The target was an AbrB family transcriptional regulator.

Target sequence: MKVKKTIRIRKENIRELKKLECVESIEQNGRDILVRLKPEHTEGKQEAFKDEYLVQWNNGKWQRFGEAAFNHLYKNPAKEAGAAWDE

Starting minibinder sequence: GLSVKENMRMVKIEVRKLLRAKENSDEFFAAADKALEYLDQVLEKGTKSQVRKLLKEVLQIEKEFGFSNDFLDMHITMMKDKVN

Folding the sequences together gives this model.
Amino acid sequence: MKVKKTIRIRKENIRELKKLECVESIEQNGRDILVRLKPEHTEGKQEAFKDEYLVQWNNGKWQRFGEAAFNHLYKNPAKEAGAAWDE
Amino acid sequence: GLSVKENMRMVKIEVRKLLRAKENSDEFFAAADKALEYLDQVLEKGTKSQVRKLLKEVLQIEKEFGFSNDFLDMHITMMKDKVN
């Protein structure tokens, strides 16, 4: 399984996040950001928070990862679910 | 290399290690990597019946611990897809 796209949940990315097929809603409360994900487009957890990452796999499904998990995935992309980074 | 049955046994061992480990520790990541390596072998070489059995077992382990793990989620979906 290869990673096709990544995006970090940050204030500067809100407009791009709103356009993603996997995003149902985005709630902002001061410094906090909560992104709710559509189940039909998402693997695993359906809530993602500020500073976490959204990853699109090459099968089209999206998945959220915390920073440490994402950094491990990025460091070893070929090992995670058969993942490889598309350039 | 390990047989499919041996890979299935190793998946369960490494998933339990993963869920017991301190989140984001070296042990946590090592167990995740190994679990996924063994899972890949079962997905590649296993029958539908073997994959269905392993899927049930992995989900039961997560239920026993009361939580899931991000690294397992995609492989759980891959097992579900294979058995459908």

Nothing was measured in a lab, so the structures and the effect of each replacement are all computed predictions.

## Step 1: D70F

The binder replacement D70F made the modelled interface deteriorate sharply. In helix 4 of the starting design, the aspartate formed a salt bridge with target R64, lay against target F65 and hydrogen-bonded through its backbone to target Q63. Phenylalanine cannot pair with arginine's charge, which may be why the variant could not be placed reliably. The starting design remained the current lead.

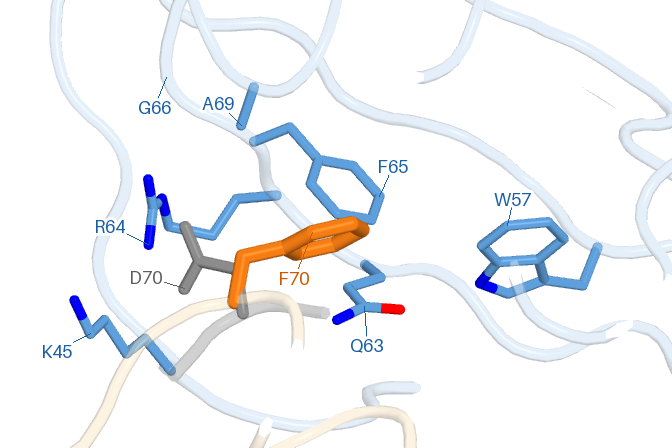
D70F laid onto the earlier pose near target Q63, R64 and F65, with the old side chain gray, the new one orange and target residues blue. Dashes in these pictures mark polar contacts in a single prediction; only those that persist from model to model count as bonds in the text.

## Step 2: F29N and D70I

Together, F29N and D70I were predicted to be very damaging, and neither was kept. Binder F29, in helix 2, had rested on target A68 and H72. The pair removed both that aromatic ring and the charge facing target R64, and no dependable binding arrangement emerged. Their separate costs could not be told apart.

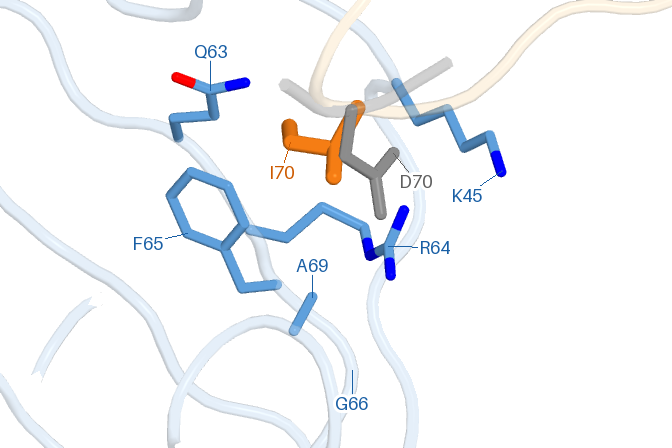
D70I superimposed on the earlier pose, beside target Q63, R64 and F65.

## Step 3: D70W

With D70W the modelled interface deteriorated, and the replacement was dropped. The binder's position was again uncertain. Tryptophan offers ample surface for packing, but this apparently could not stand in for a compact acid beside target R64.

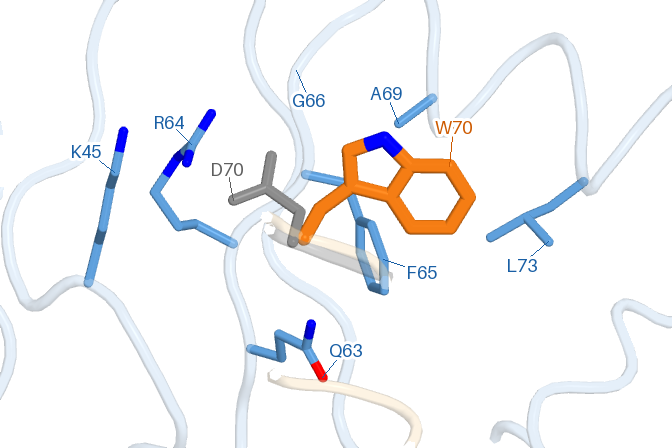
D70W with target Q63, R64, F65 and L73.

## Step 4: D33A

A large predicted loss followed D33A, so the aspartate stayed. From binder helix 2 it had touched target H72 and hydrogen-bonded to it. Alanine has no polar group to offer the histidine, and the variant found no convincing placement, suggesting that this bond helped to orient the helix.

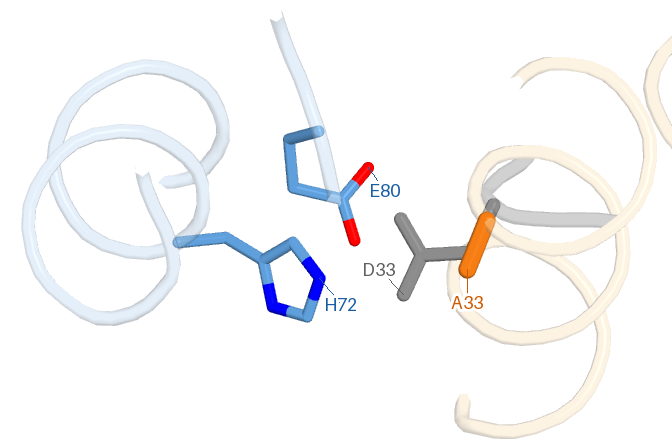
D33A with target H72 and E80.

## Step 5: F71P

F71P was predicted to be severely damaging and was discarded. Binder F71 had leaned on target A69 and H72, whereas the proline variant had no trustworthy docked position. Proline removes the aromatic surface and can also distort a helix, so either effect could have been responsible.

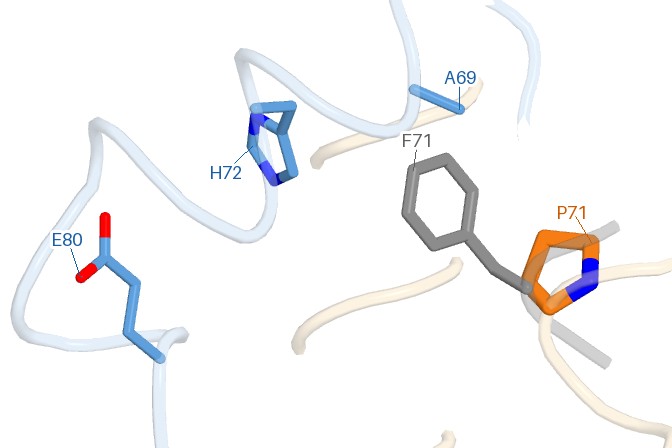
F71P beside target A69, H72 and E80.

## Step 6: D40M

The modelled interface improved greatly with D40M, which became the current lead. The aspartate, in binder helix 2, had made no lasting target contact, while methionine reached target E80. Exchanging an acid for a flexible, neutral side chain plausibly relieved repulsion from that glutamate.

Helix 4 contacts shifted too. Binder D70 gained a hydrogen bond to the backbone of target G66 and contact with target A69. Binder M74 traded target M1 and E43 for F65, and binder T77 lost its hydrogen bond to target E43. Some of the benefit may therefore have come from a reseating of the binder.

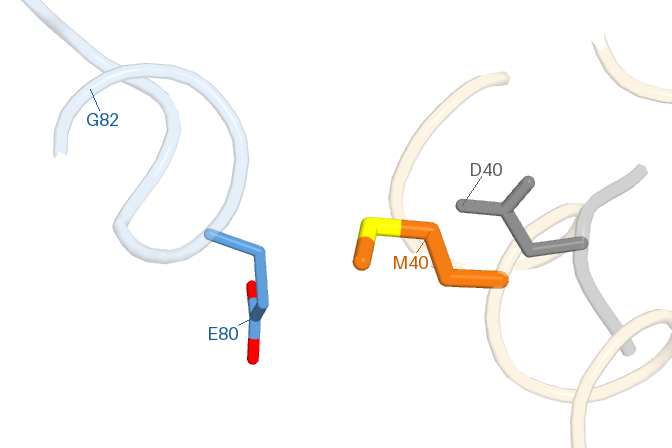
D40M near target E80 and G82.

## Step 7: D73Y and V83I

The pair D73Y and V83I was predicted to be advantageous, and both helix 4 replacements were carried forward. Binder Y73 lay against target G44, as the aspartate had, and binder position 83 had no persistent target contact before or after. A flat ring may cover a glycine's exposed backbone well, but the unchanged contacts neither explained the gain nor assigned it to one replacement.

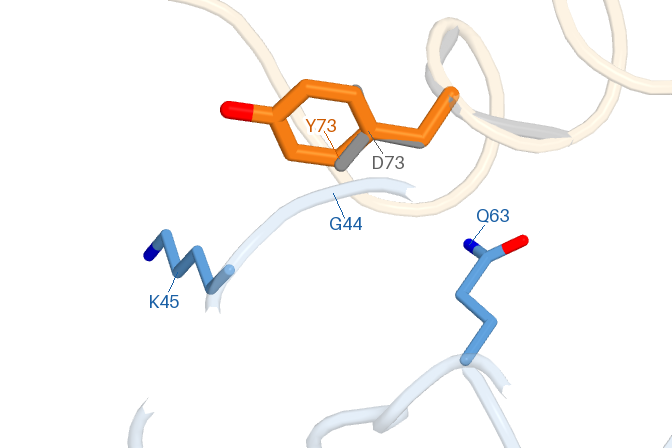
D73Y with target G44, K45 and Q63.

## Step 8: D70S

D70S caused a steep deterioration of the modelled interface and was rejected. Serine kept the backbone hydrogen bond to target Q63 and the contact with F65, and it bonded to the backbone of target R64. However, the salt bridge was gone, along with the links to target G66 and A69. Elsewhere, binder M40 lost contact with target A81, and binder D81 lost a hydrogen bond to target N59. Since a small polar residue failed as the bulky ones had, the negative charge was probably what mattered.

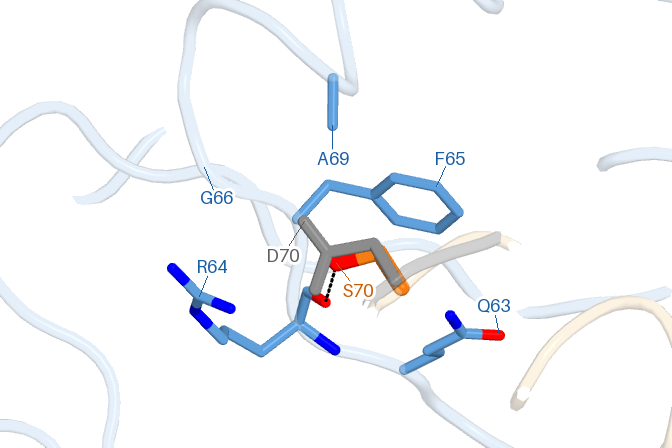
D70S among target Q63, R64, F65, G66 and A69.

## Step 9: T77L

After T77L the modelled interface improved, and this variant took over as the current lead. Threonine, in binder helix 4, had touched target M1 and E43. Leucine kept both and also reached W57 and K61 on the target's strands. Its longer nonpolar side chain likely made better use of the tryptophan ring and the hydrocarbon stretch of the lysine.

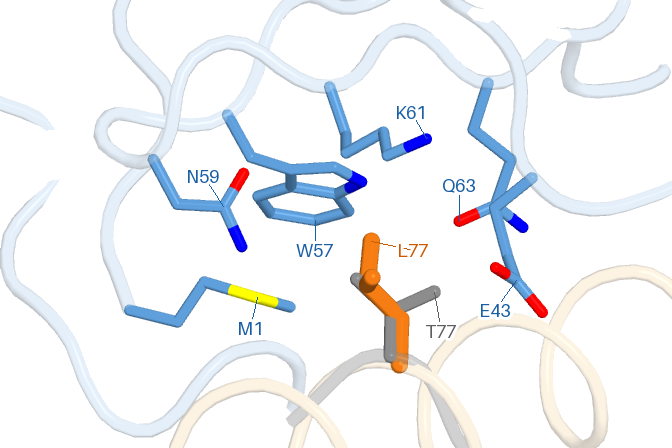
T77L with target M1, E43, W57 and K61.

## Step 10: M74V

Predictions marked M74V as damaging, so methionine was retained. Both side chains contacted target W57 and F65 from binder helix 4, and no lost partner accounted for the result. Valine is shorter and less comfortable in a helix, and it may have fitted these two rings less closely.

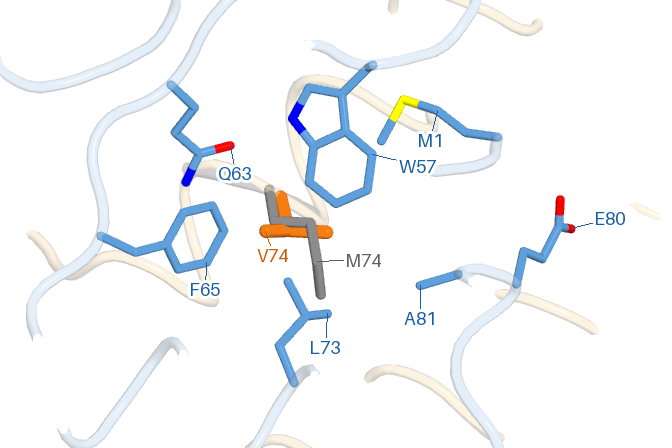
M74V near target W57, F65 and L73.

## Step 11: Y73D and M78F

Combining Y73D with M78F left the modelled interface about as good as before, and the current lead kept Y73 and M78. The restored aspartate still touched target G44, and binder F78 added target W57 to the existing contact with target M1. Binder K80 also gained packing against target E43, and binder D81 against target M1. These additions brought no net benefit, either because both replacements were neutral or because they offset each other.

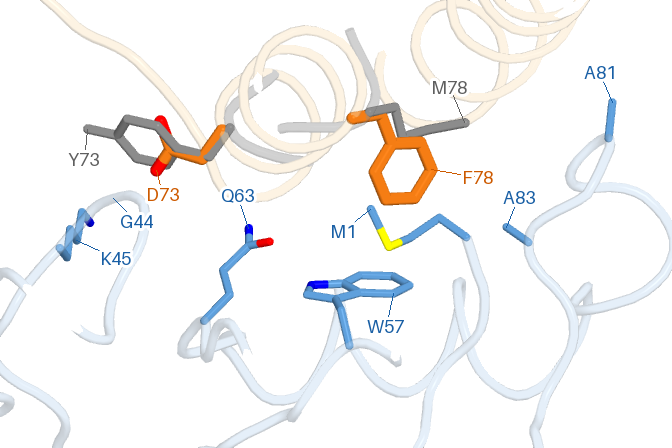
Y73D and M78F with target M1, G44 and W57.

## Step 12: D81Q

The modelled interface deteriorated under D81Q, which was not adopted. Glutamine in binder helix 4 preserved both the hydrogen bond and the packing with target N59, while binder D33 stopped packing against target H72. The local contacts did not explain the decline, although the longer, uncharged side chain may have shifted how the binder sat.

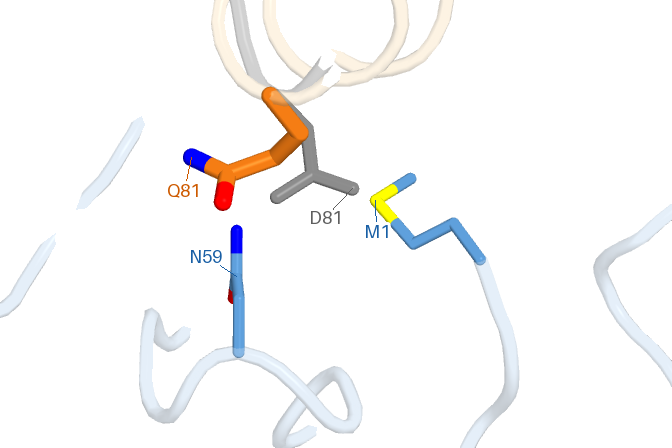
D81Q beside target M1 and N59.

## Step 13: F29S

F29S proved highly damaging in the prediction, and the current lead stood. Without the phenyl ring against target A68 and H72, the binder could not be positioned with any certainty. This single replacement showed that F29 mattered in its own right, probably as nonpolar cover for the target helix.

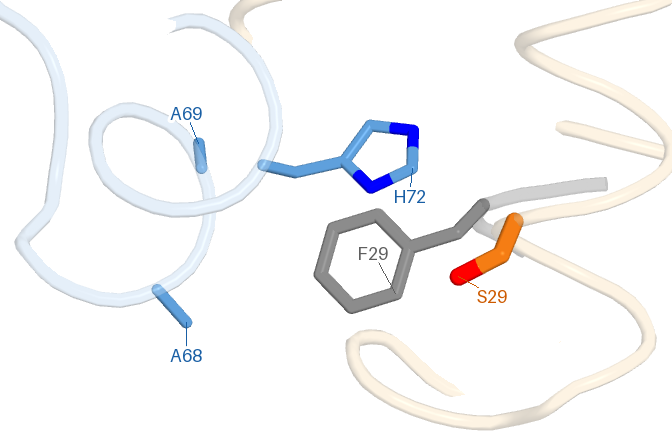
F29S overlaid on the earlier pose, with target A68, A69 and H72.

## Step 14: F29N and M74R

When F29N was paired with M74R, the modelled interface deteriorated badly, and both were set aside. Binder F29 had covered target A68 and H72, and binder M74 had met target W57 and F65. Making one polar and the other charged left no reliable complex. Both patches may have suffered, but the damage could not be apportioned.

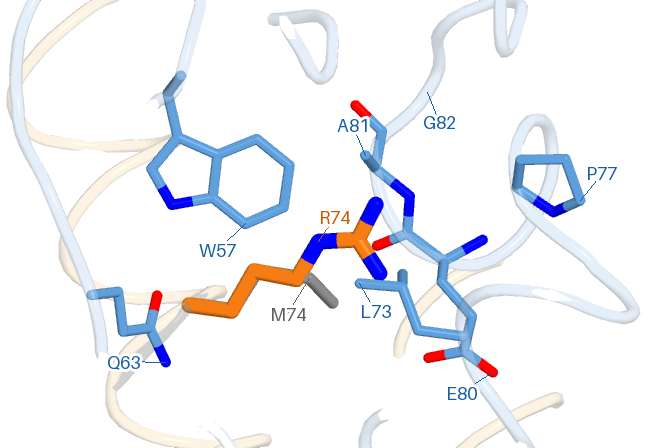
M74R laid onto the earlier pose, near target W57, Q63, L73 and E80.

## Step 15: M74Y

M74Y was predicted to be damaging and went no further. Tyrosine kept target W57 and reached target M1 and E80, but gave up target F65. Taken with the valine result, this suggested that methionine's slim, flexible chain fitted the site better than a short branch or a rigid ring.

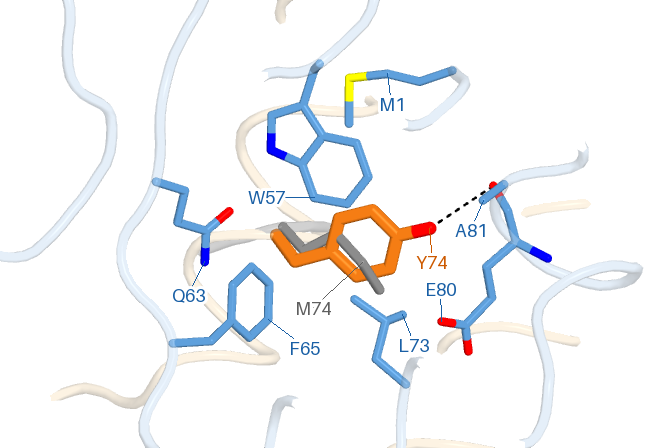
M74Y with target M1, W57, F65 and E80.

## Step 16: F29H

Heavy deterioration of the modelled interface came with F29H, so phenylalanine stayed. Its contacts with target A68 and H72 gave way to an unresolved binding position. Histidine is aromatic but smaller and more polar, so a ring alone was evidently not enough.

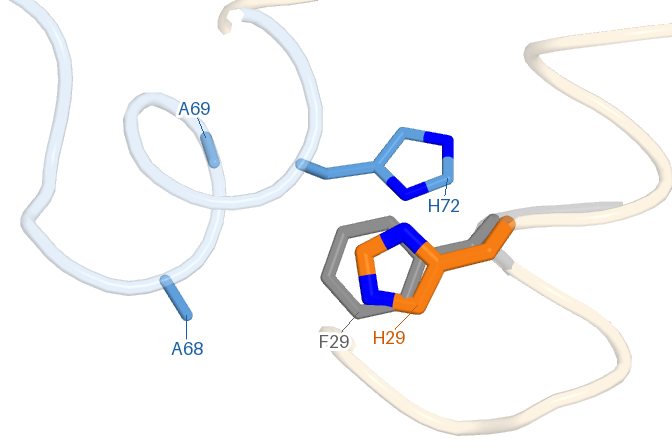
F29H superimposed on the earlier pose, beside target A68, A69 and H72.

## Step 17: L36V

L36V was predicted to be tolerated, with no real change, and the current lead kept leucine. That residue in binder helix 2 had no consistent target partner. Valine touched target K79, and binder M74 picked up target L73, but neither addition translated into an overall gain.

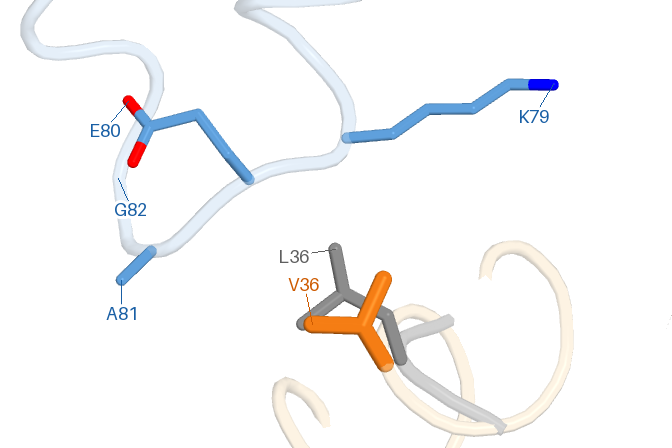
L36V near target K79, E80 and A81.

## Step 18: F29W and L77I

Made together, F29W and L77I were predicted to be strongly damaging and were not retained. Binder W29 added target A69 to A68 and H72. Binder I77 kept target M1, E43 and W57 but exchanged K61 for Q63. Binder F71 and M74 both gained target L73, while packing was lost between binder N24 and target A68 and between binder D33 and target H72.

The larger ring may have displaced its neighbours, or isoleucine's branching may have suited helix 4 poorly. Neither replacement was tested alone.

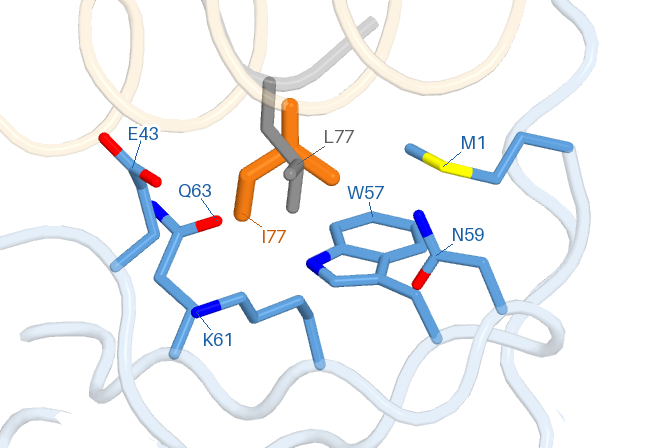
L77I with target M1, E43, W57, K61 and Q63.

## Step 19: L36D

The modelled interface held level with L36D, and the current lead was unchanged. Neither leucine nor aspartate engaged the target steadily. Tolerance of both valine and an acid suggested that binder position 36 contributed little to the interface.

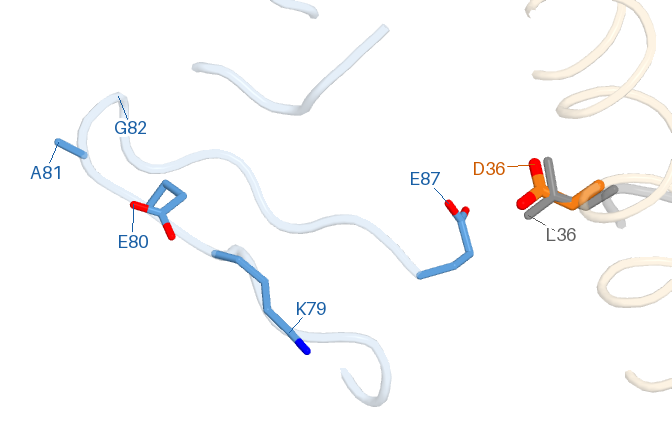
L36D near target K79, E80 and E87.

## The resulting design and what the target favored

The best design was the one from step 9, carrying D40M, D73Y, T77L and V83I. Its modelled interface was greatly improved over the start and was predicted with confidence.

Final sequence: GLSVKENMRMVKIEVRKLLRAKENSDEFFAAADKALEYLMQVLEKGTKSQVRKLLKEVLQIEKEFGFSNDFLYMHILMMKDKIN

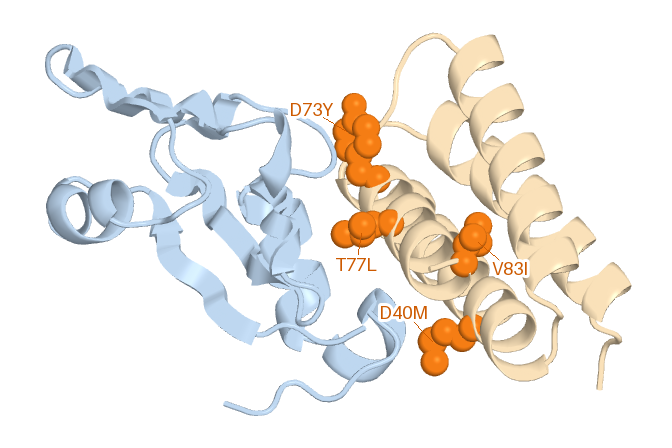
The whole final complex, with the target pale blue, the binder pale orange and the side chains that differ from the start as orange spheres.

The predictions favored aspartate at binder position 70, paired with target R64 and bonded to the backbone of target G66. Aromatic, branched and small polar alternatives all appeared in poorer designs. Against the target helix bearing A68, A69 and H72, they favored phenylalanines at binder positions 29 and 71 and a hydrogen-bonding aspartate at 33. Serine or histidine at 29, alanine at 33 and proline at 71 were each very damaging.

Around target W57, the preference was for nonpolar side chains of a particular shape: methionine over valine or tyrosine at binder position 74, and leucine over threonine at 77. Aspartate was favored over glutamine at binder position 81, facing target N59. At binder position 40, near target E80, methionine in place of an acid gave the largest predicted gain, although it held no steady contact in the final model. Binder Y73 and I83 were supported only as a pair, and position 36 was permissive.

Extra contacts alone were a poor guide, since several variants gained partners without improving. The predictions favored keeping the charged and aromatic anchors intact while adding nonpolar side chains at binder positions 40 and 77.